Target: 18S rRNA (guanine-N(7))-methyltransferase, possibly one domain of it: MPVYILSLPYPTQAALQTSKRSWGLFTACFGAFPFSSSRMIEIQSQMSERAVELLGLPEDRTCFLLDVGCGSGLSGDYISEEGHCWVGMDISSAMLDVAAEREVEGDLMLADMGQGIPFRPGTFDGCISISAVQWLCNADKKTHSPPKRLYRFFSTLYTALARGARAVLQLYPENSQQLELITSQAMKAGFTGGMVVDYPNSAKAKKFFLCLFVGAADALPKGLGTECSDQETARAKFTNERTRFKNIKGKSAKKSRDWVFEKKERRRRQGRDVRADTKYTGRKRRPHF
Starting binder: MDRLMFVVMGLGSFMSQVENGSFDSLELFNSRADLLIEQSEEGLDILEDPDFDEYGYSEEMKQKFEELFNAFIIAAEDLKEILANQ

Computed backbone of the complex, before any changes:
């Protein structure tokens, strides 16, 4: 008979009590962090705007979107600003409390994406995820298998998306193995698609978007800041050698100007206004219960 | 979301996991804590880069990042040490 060693949960309550001063200072700093300042929102919304653009949504109707790893709801603010409805999922009650205090318009769900997307087939017209799917590449429990959790995420997402819908996952690849793991499980689940790389010649401005299609794939959009070079086919480029991720050190800001300029041109053409209210609380909130 | 906020989001998720006691082993807890310590140290390096002002953050926001990353590193190392001695 195999012996099941029931592991005690970590950290123990005793360890938390012993570390209460230093842990308490950290949680206080987190609670006082300016998630909701208008400047923070302005800086962080650019990536959400690009992800929604890559979804290729029809311009003349309201869509229903899933935001996986929604955090404080910044991506959701942009989705609402564009006139769409959304559901946000996040595993962090601390982040969802921030979103609730910000009175975001979407529905919020505390959930582990590695357990799957618990929605009926065809529910969503699209899905975005900003910097969140990489969490599944780590095992936090002995029963966690990153390939199995990624597959469960992608297979249930595939089902929950309407035919012809897209999922756009913004990634910060730590290494090529992480990227290969994510892309291989998405393809195994039935997605087609590829990688769109904005500003590929700038380590500072470079952004990776995994664009996934349910059904027949459209041509991948061209990345922002690409020159006249021939574009690599998206599917063939997922698993090539890791492109080194670089900090902003020593990189020119001039390439990121194209991103800002492109954003302003899109807004002007669309004639849309931003949200009217970005009111924030100035106090830390703790998870209830 | 830039690299700094990516780290902050990871700290939020870890905070929830720690307070719920969500790790099955000391090895898994230490592995995740070490990753986030490394990411927080990278965040501190970004804050001191001569080109940091290209991120667009105010000096006040820079201080909030710095305080947060330093507080996390201290708290995570403290927890690791306490757990190693139990």
């Amino acid at each position: 008979m195999p012996v099941y060693i029931l592991s005690l949960p970590y950290p123990t309550q005793a360890a938390l009590q012993t570390s209460k001063r230093s842990w308490g200072l950290f949680t206080a700093c987190f609670g006082a962090f300016p998630f909701s300042s208008s400047r923070m929102i302005e800086i962080q919304s650019q990536m959400s705007e690009r992800a929604v653009e890559l979804l290729g949504l029809p311009e003349d109707r309201t869509c229903f979107l899933l935001d996986v790893g929604c955090g404080s709801g910044l991506s959701g603010d942009y989705i609402s600003e564009e006139g769409h409805c959304w559901v946000g999922m996040d595993i962090s009650s601390a982040m969802l409390d921030v979103a609730a205090e910000r009175e975001v318009e979407g529905d919020l769900m505390l959930a582990d994406m590695g357990q799957g997307i618990p929605f009926r087939p065809g529910t969503f017209d699209g899905c975005i995820s900003i910097s969140a799917v990489q969490w599944l590449c780590n095992a936090d429990k002995k029963t966690h298998s990153p390939p199995k959790r990624l597959y469960r995420f992608f297979s249930t997402l595939y089902t929950a998306l309407a035919r012809g819908a897209r999922a756009v996952l913004q990634l910060y690849p730590e290494n090529s193995q992480q990227l290969e793991l994510i892309t291989s499980q998405a393809m195994k689940a039935g997605f087609t698609g590829g990688m769109v790389v904005d500003y590929p010649n700038s380590a500072k401005a470079k952004k990776f978007f995994l664009c996934l299609f349910v059904g027949a794939a459209d041509a991948l959009p061209k990345g922002l800041g690409t020159e006249c070079s021939d574009q690599e086919t998206a599917r063939a480029k997922f698993t090539n050698e890791r492109t080194r991720f670089k900090n902003i050190k020593g990189k020119s800001a001039k390439k990121s100007r194209d991103w800002v300029f492109e954003k302003k041109e899109r807004r002007r053409r669309q004639g849309r206004d931003v949200r009217a209210d970005t009111k924030y609380t100035g106090r830390k909130r703790r998870p209830h219960f | 979301m830039d690299r700094l906020m990516f780290v902050v989001m990871g700290l939020g998720s870890f905070m929830s996991q720690v307070e719920n006691g969500s790790f099955d082993s000391l090895e898994l807890f230490n592995s995740r804590a070490d990753l986030l310590i490394e990411q927080s140290e990278e965040g501190l390096d970004i804050l001191e880069d001569p080109d940091f002002d290209e991120y667009g953050y105010s000096e006040e926001m820079k201080q909030k990042f710095e305080e947060l990353f330093n507080a996390f590193i201290i708290a995570a190392e403290d927890l690791k040490e306490i757990l190693a001695n139990q």
The structures and binding outcomes described here all came from computer models; none was measured in a laboratory.

## Candidate 1: D24G

This mutation replaced an acidic residue with glycine in the loop after the binder's first helix. The candidate ranked worse than the starting design, which remained the best design so far. D24 had packed against the target's K141 and K142, and its side chain had hydrogen-bonded to K142's backbone. G24 made only slight contact there. Losing a negative charge beside two lysines probably weakened the modelled interaction.

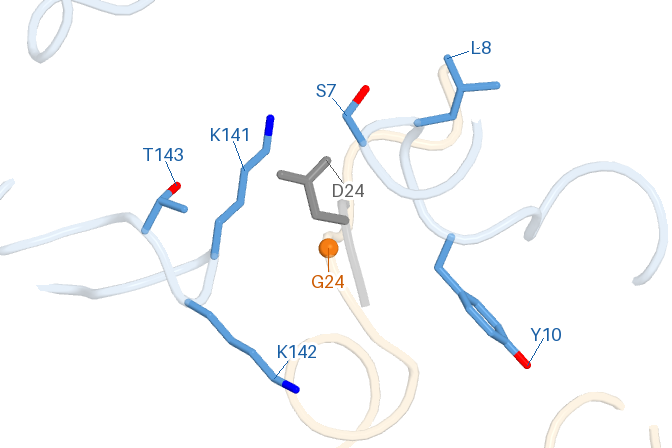
D24G, with the old side chain in gray, the new one in orange and target residues S7, L8, Y10, K141, K142 and T143 in blue. Only one of the repeated predictions is pictured each time, with dashes for its possible hydrogen bonds; the text follows the consensus of the predictions, so the two can differ.

## Candidate 2: M5F + I74F

M5F sat on the binder's first helix and I74F on its fourth. Together they left the ranking about level, so the starting design was kept. M5 had packed on the target's F33, F35, M40 and Q44; F5 kept only M40 and Q44. I74 had grazed S22, while F74 had no steady contact. D2 gained a salt bridge with K207, but M1 lost contacts with M47 and Y172. These gains and losses may have roughly cancelled.

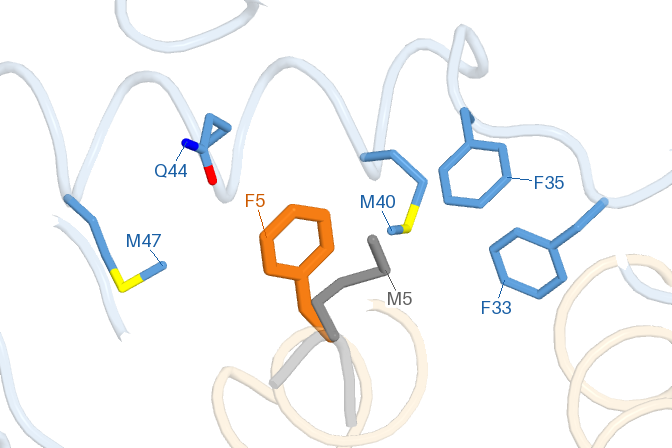
M5F beside target residues F33, F35, M40, Q44 and M47.

## Candidate 3: M5F + G12A

Here M5F was paired with G12A, also on the first helix. The predicted ranking was again essentially unchanged, and the starting design stayed in place. F5 once more held M40 and Q44 but not F33 or F35. A12 kept the backbone hydrogen bond to the target's S92 and added packing on F30 and M95. One extra methyl group was apparently tolerated, although the pairing hides each mutation's own effect.

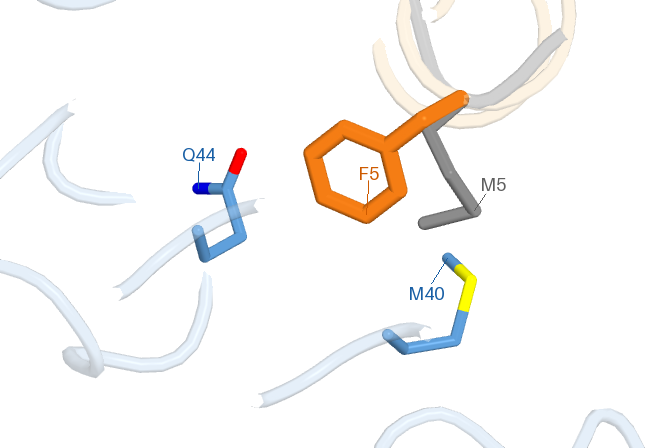
M5F beside target residues M40 and Q44, with the old binder laid onto the new pose.

## Candidate 4: M1R

M1R put a positive charge at the binder's first residue. It ranked worse, and the starting design was retained. M1 had packed on the target's M47, I130 and S131, with a backbone hydrogen bond to Y172. R1 packed on I43 instead and lay near R39. Trading greasy contacts for a like-charge neighbor likely made the modelled interaction weaker.

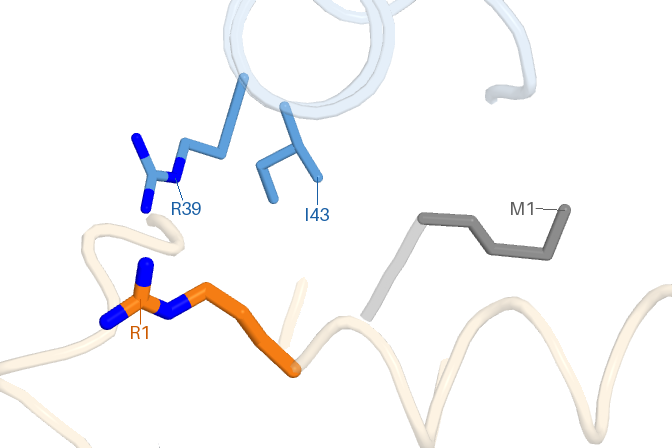
M1R beside target residues R39 and I43, with the old binder laid onto the new pose.

## Candidate 5: G12M + D78L

G12M enlarged a first-helix position, and D78L removed a charge from the fourth helix. The pair ranked far worse, so the starting design carried on. M12 packed on the target's F30, F35 and M95, but the backbone hydrogen bond to S92 was gone. D78's hydrogen bond to S22 gave way to L78 packing on S19. The long side chain at position 12 may have been too bulky, though D78L could share the blame.

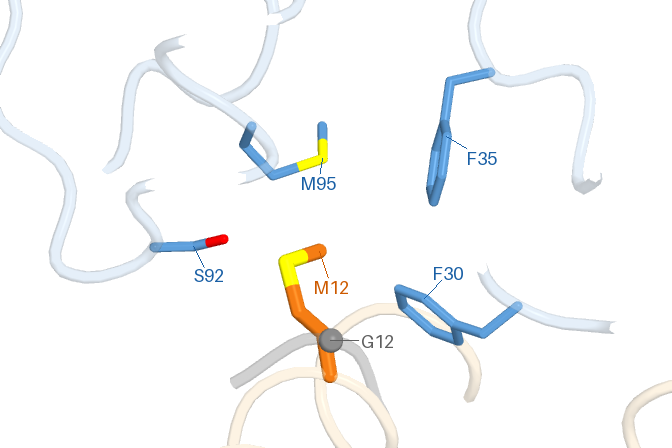
G12M beside target residues F30, F35, S92 and M95.

## Candidate 6: D2N + S25L

D2N neutralized an acid near the binder's start, and S25L placed a greasy residue in the loop before helix 2. This candidate fell far down the ranking, leaving the starting design ahead. D2 had hydrogen-bonded to the target's Q44 through both backbone and side chain; S25 had only brushed Y10 and K142. The model no longer placed the new binder reliably, so its contacts cannot explain the drop or divide it between the mutations.

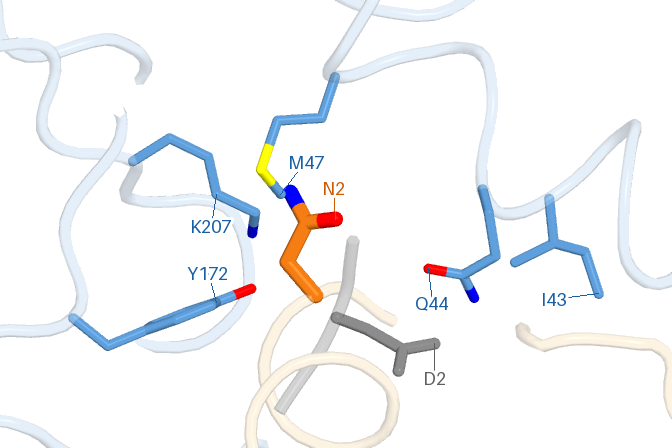
D2N beside target residues I43, Q44, M47, Y172 and K207, with the variant laid onto the earlier design's pose.

## Candidate 7: R3L

R3L swapped a charged residue for a greasy one on the first helix. It ranked better and became the best design so far. R3 had formed a salt bridge with the target's E174; L3 packed on Y172 instead. Greasy contact with that aromatic ring may have offset the lost charge pair. M61 also gained contact with F33, while M1, D24 and L83 each lost a contact.

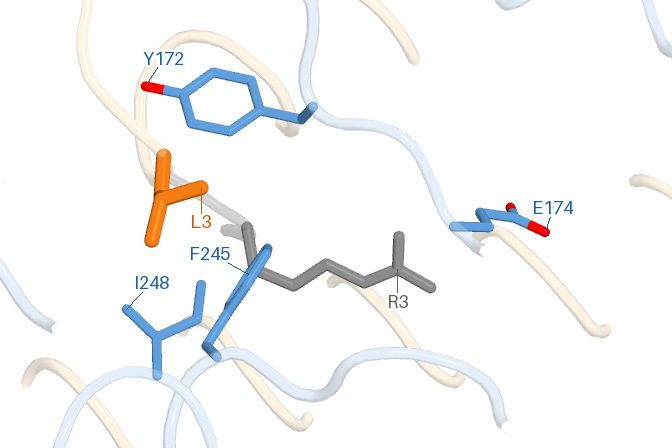
R3L beside target residues Y172, E174, F245 and I248.

## Candidate 8: M5F + M9K

Both mutations lay on the first helix and were added to the R3L design. The modelled interaction got stronger, and this candidate became the best design so far. F5 packed on the target's F35, M40, Q44 and L74, exchanging F33 for L74. M9 had only grazed G69, G71 and M95, whereas K9's side chain hydrogen-bonded to I130's backbone. That new polar contact may have helped, but the pose also shifted and the mutations were not separated.

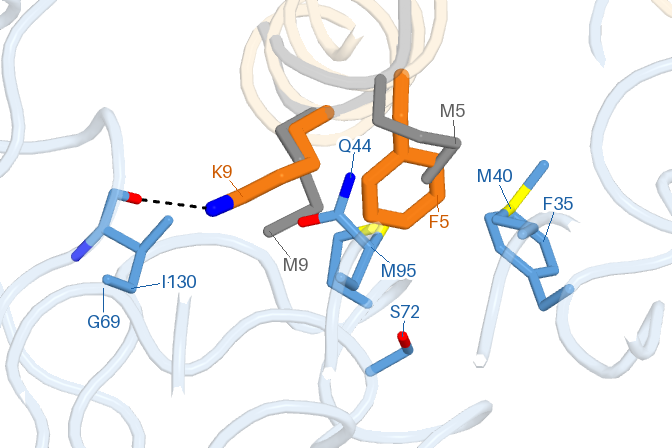
M5F and M9K beside target residues F35, M40, Q44, G69, S72, M95 and I130.

## Candidate 9: F6Y + E81D

F6Y added a hydroxyl group on the first helix, and E81D shortened an acid on the fourth. The pair ranked worse, so the L3, F5, K9 design was kept. F6 had packed on the target's S131, Q134 and Y172; Y6 lost Q134. Neither E81 nor D81 had a steady contact. The added polarity may have suited this packed position poorly, but the pose moved too.

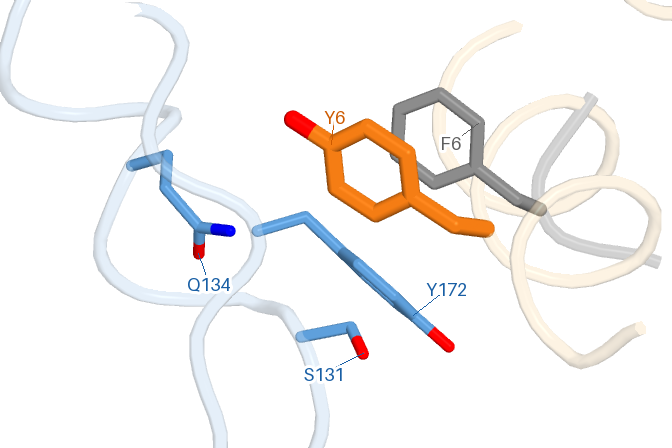
F6Y beside target residues S131, Q134 and Y172.

## Candidate 10: M61W

M61W introduced a large aromatic residue on the fourth helix. It was predicted to rank worse, and the best design so far did not change. M61 had packed on the target's F33, P34 and S37; W61 kept all three and added M40. Nearby, however, Y57 lost its packing on M40. Tryptophan's bulk may have disturbed its neighbors, so more contact at one position did not mean a better design.

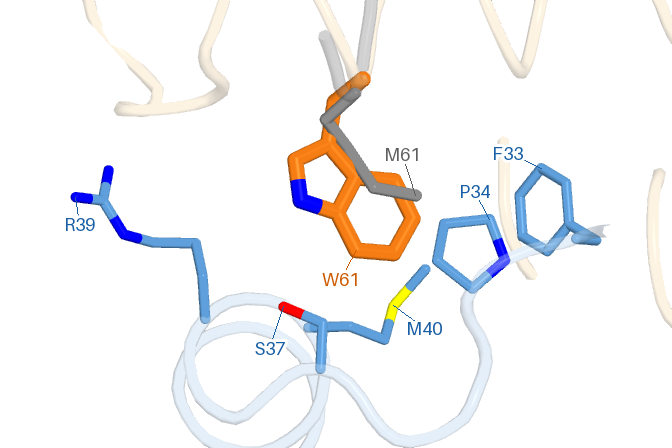
M61W beside target residues F33, P34, S37, R39 and M40.

## Candidate 11: E38V + E66A

These mutations removed acids from the second and fourth helices. The modelled interaction became weaker, and the best design so far stood. None of the four side chains, old or new, had a steady target contact. The one noted loss was V18's packing on the target's L16, which hardly settles the matter. Losing negative charge opposite a lysine- and arginine-rich target is a possible reason, not an established one.

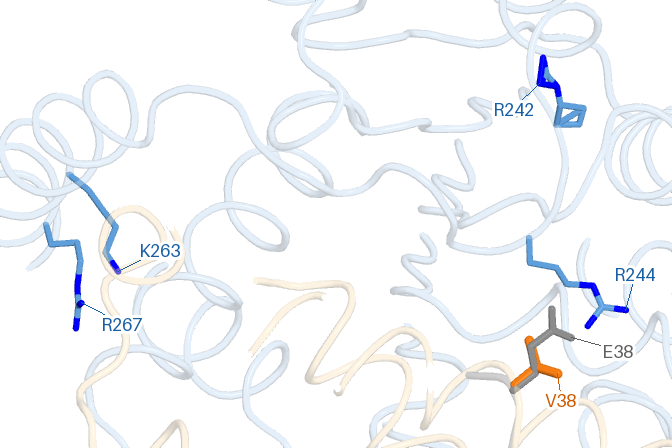
E38V with target residues R242, R244, K263 and R267.

## Candidate 12: L36I + D49Y

L36I reshaped a greasy side chain on helix 2, while D49Y replaced an acid in a loop. The result ranked far worse, so the L3, F5, K9 design remained. L36 had packed on the target's W135, but I36 did not; D49 had brushed K254, but Y49 had no steady contact. S16 also lost its hydrogen bond to A94's backbone. Lost packing on W135 may have contributed, though the shifted pose prevents a clean assignment.

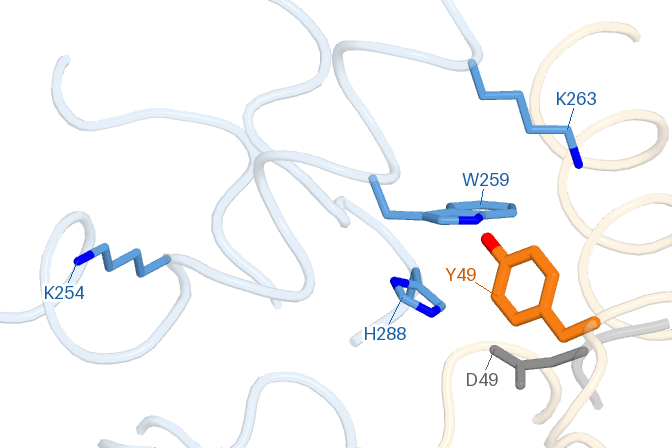
D49Y with target residues K254, W259, K263 and H288.

## Candidate 13: L3R + Q63E

L3R restored arginine on the first helix, and Q63E added an acid on the fourth. This candidate ranked better and became the best design so far. R3 regained the salt bridge with the target's E174 in place of L3's packing on Y172. Neither Q63 nor E63 had a steady contact. The opposite charges at R3 and E174 offer a plausible benefit, but Q63E and a shifted pose leave the cause open.

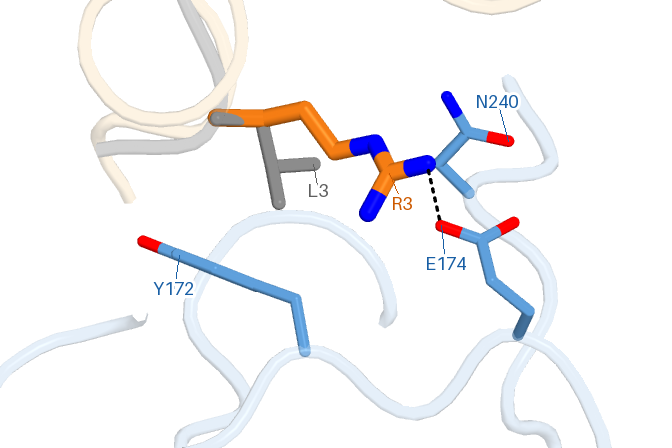
L3R beside target residues Y172, E174 and N240, with the old binder laid onto the new pose.

## Candidate 14: E48D + F72I

E48D shortened an acid on helix 2, and F72I replaced an aromatic residue on helix 4. The pair ranked worse, and the best design so far was unchanged. Position 48 had no steady contact either way. F72 and I72 both packed on the target's F26, but isoleucine cannot offer ring-to-ring contact, a possible cost. The pose shifted as well, and R32 lost its hydrogen bond to W135's backbone.

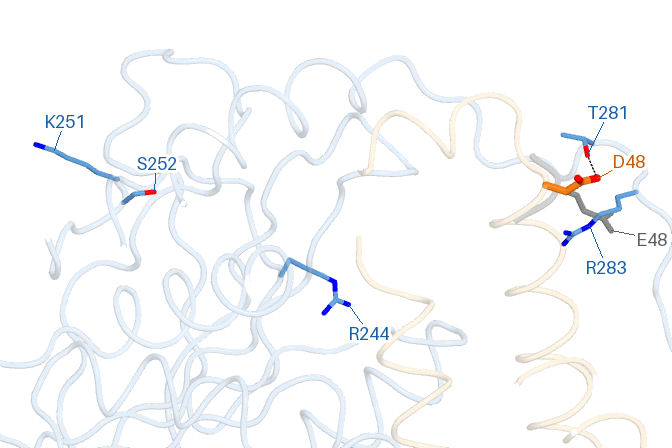
E48D with target residues R244, K251, S252, T281 and R283.

## What this target wants

The overall best was the L3R + Q63E candidate. It differed from the start by M5F, M9K and Q63E, and was predicted to rank far better.

Final binder: MDRLFFVVKGLGSFMSQVENGSFDSLELFNSRADLLIEQSEEGLDILEDPDFDEYGYSEEMKEKFEELFNAFIIAAEDLKEILANQ

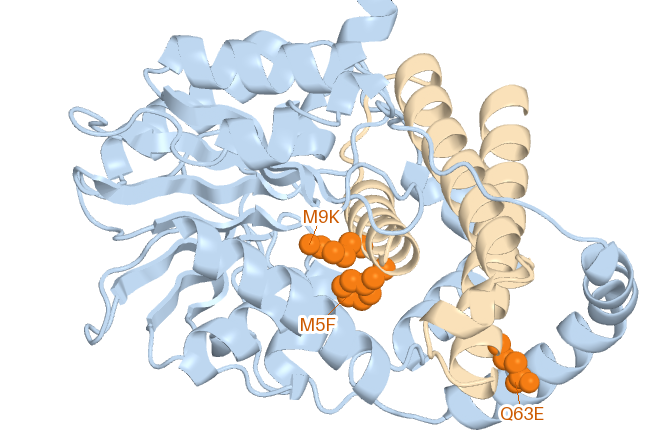
The whole final complex, with the target in pale blue, the binder in pale orange and the side chains that differ from the start as orange spheres.

The predictions favored a greasy core: the binder's F14, M15, L68, A71 and F72 met the target's W23, F26, C29 and F30, while V8, M61 and F65 covered F33. Position 12 seemed to want a small residue, and position 61 did better with methionine than tryptophan.

Around that core, charge mattered. The predictions favored acids at D24, near K141 and K142, and at E54, near K204, while R32 suited D140. K9 looked promising, though it was tested only with F5. Position 3 stayed unsettled, since leucine and arginine each appeared in a candidate that ranked better. A positive charge at position 1, near R39, was best avoided, and changes at D2 or L36 called for caution because their partner mutations could have caused the losses.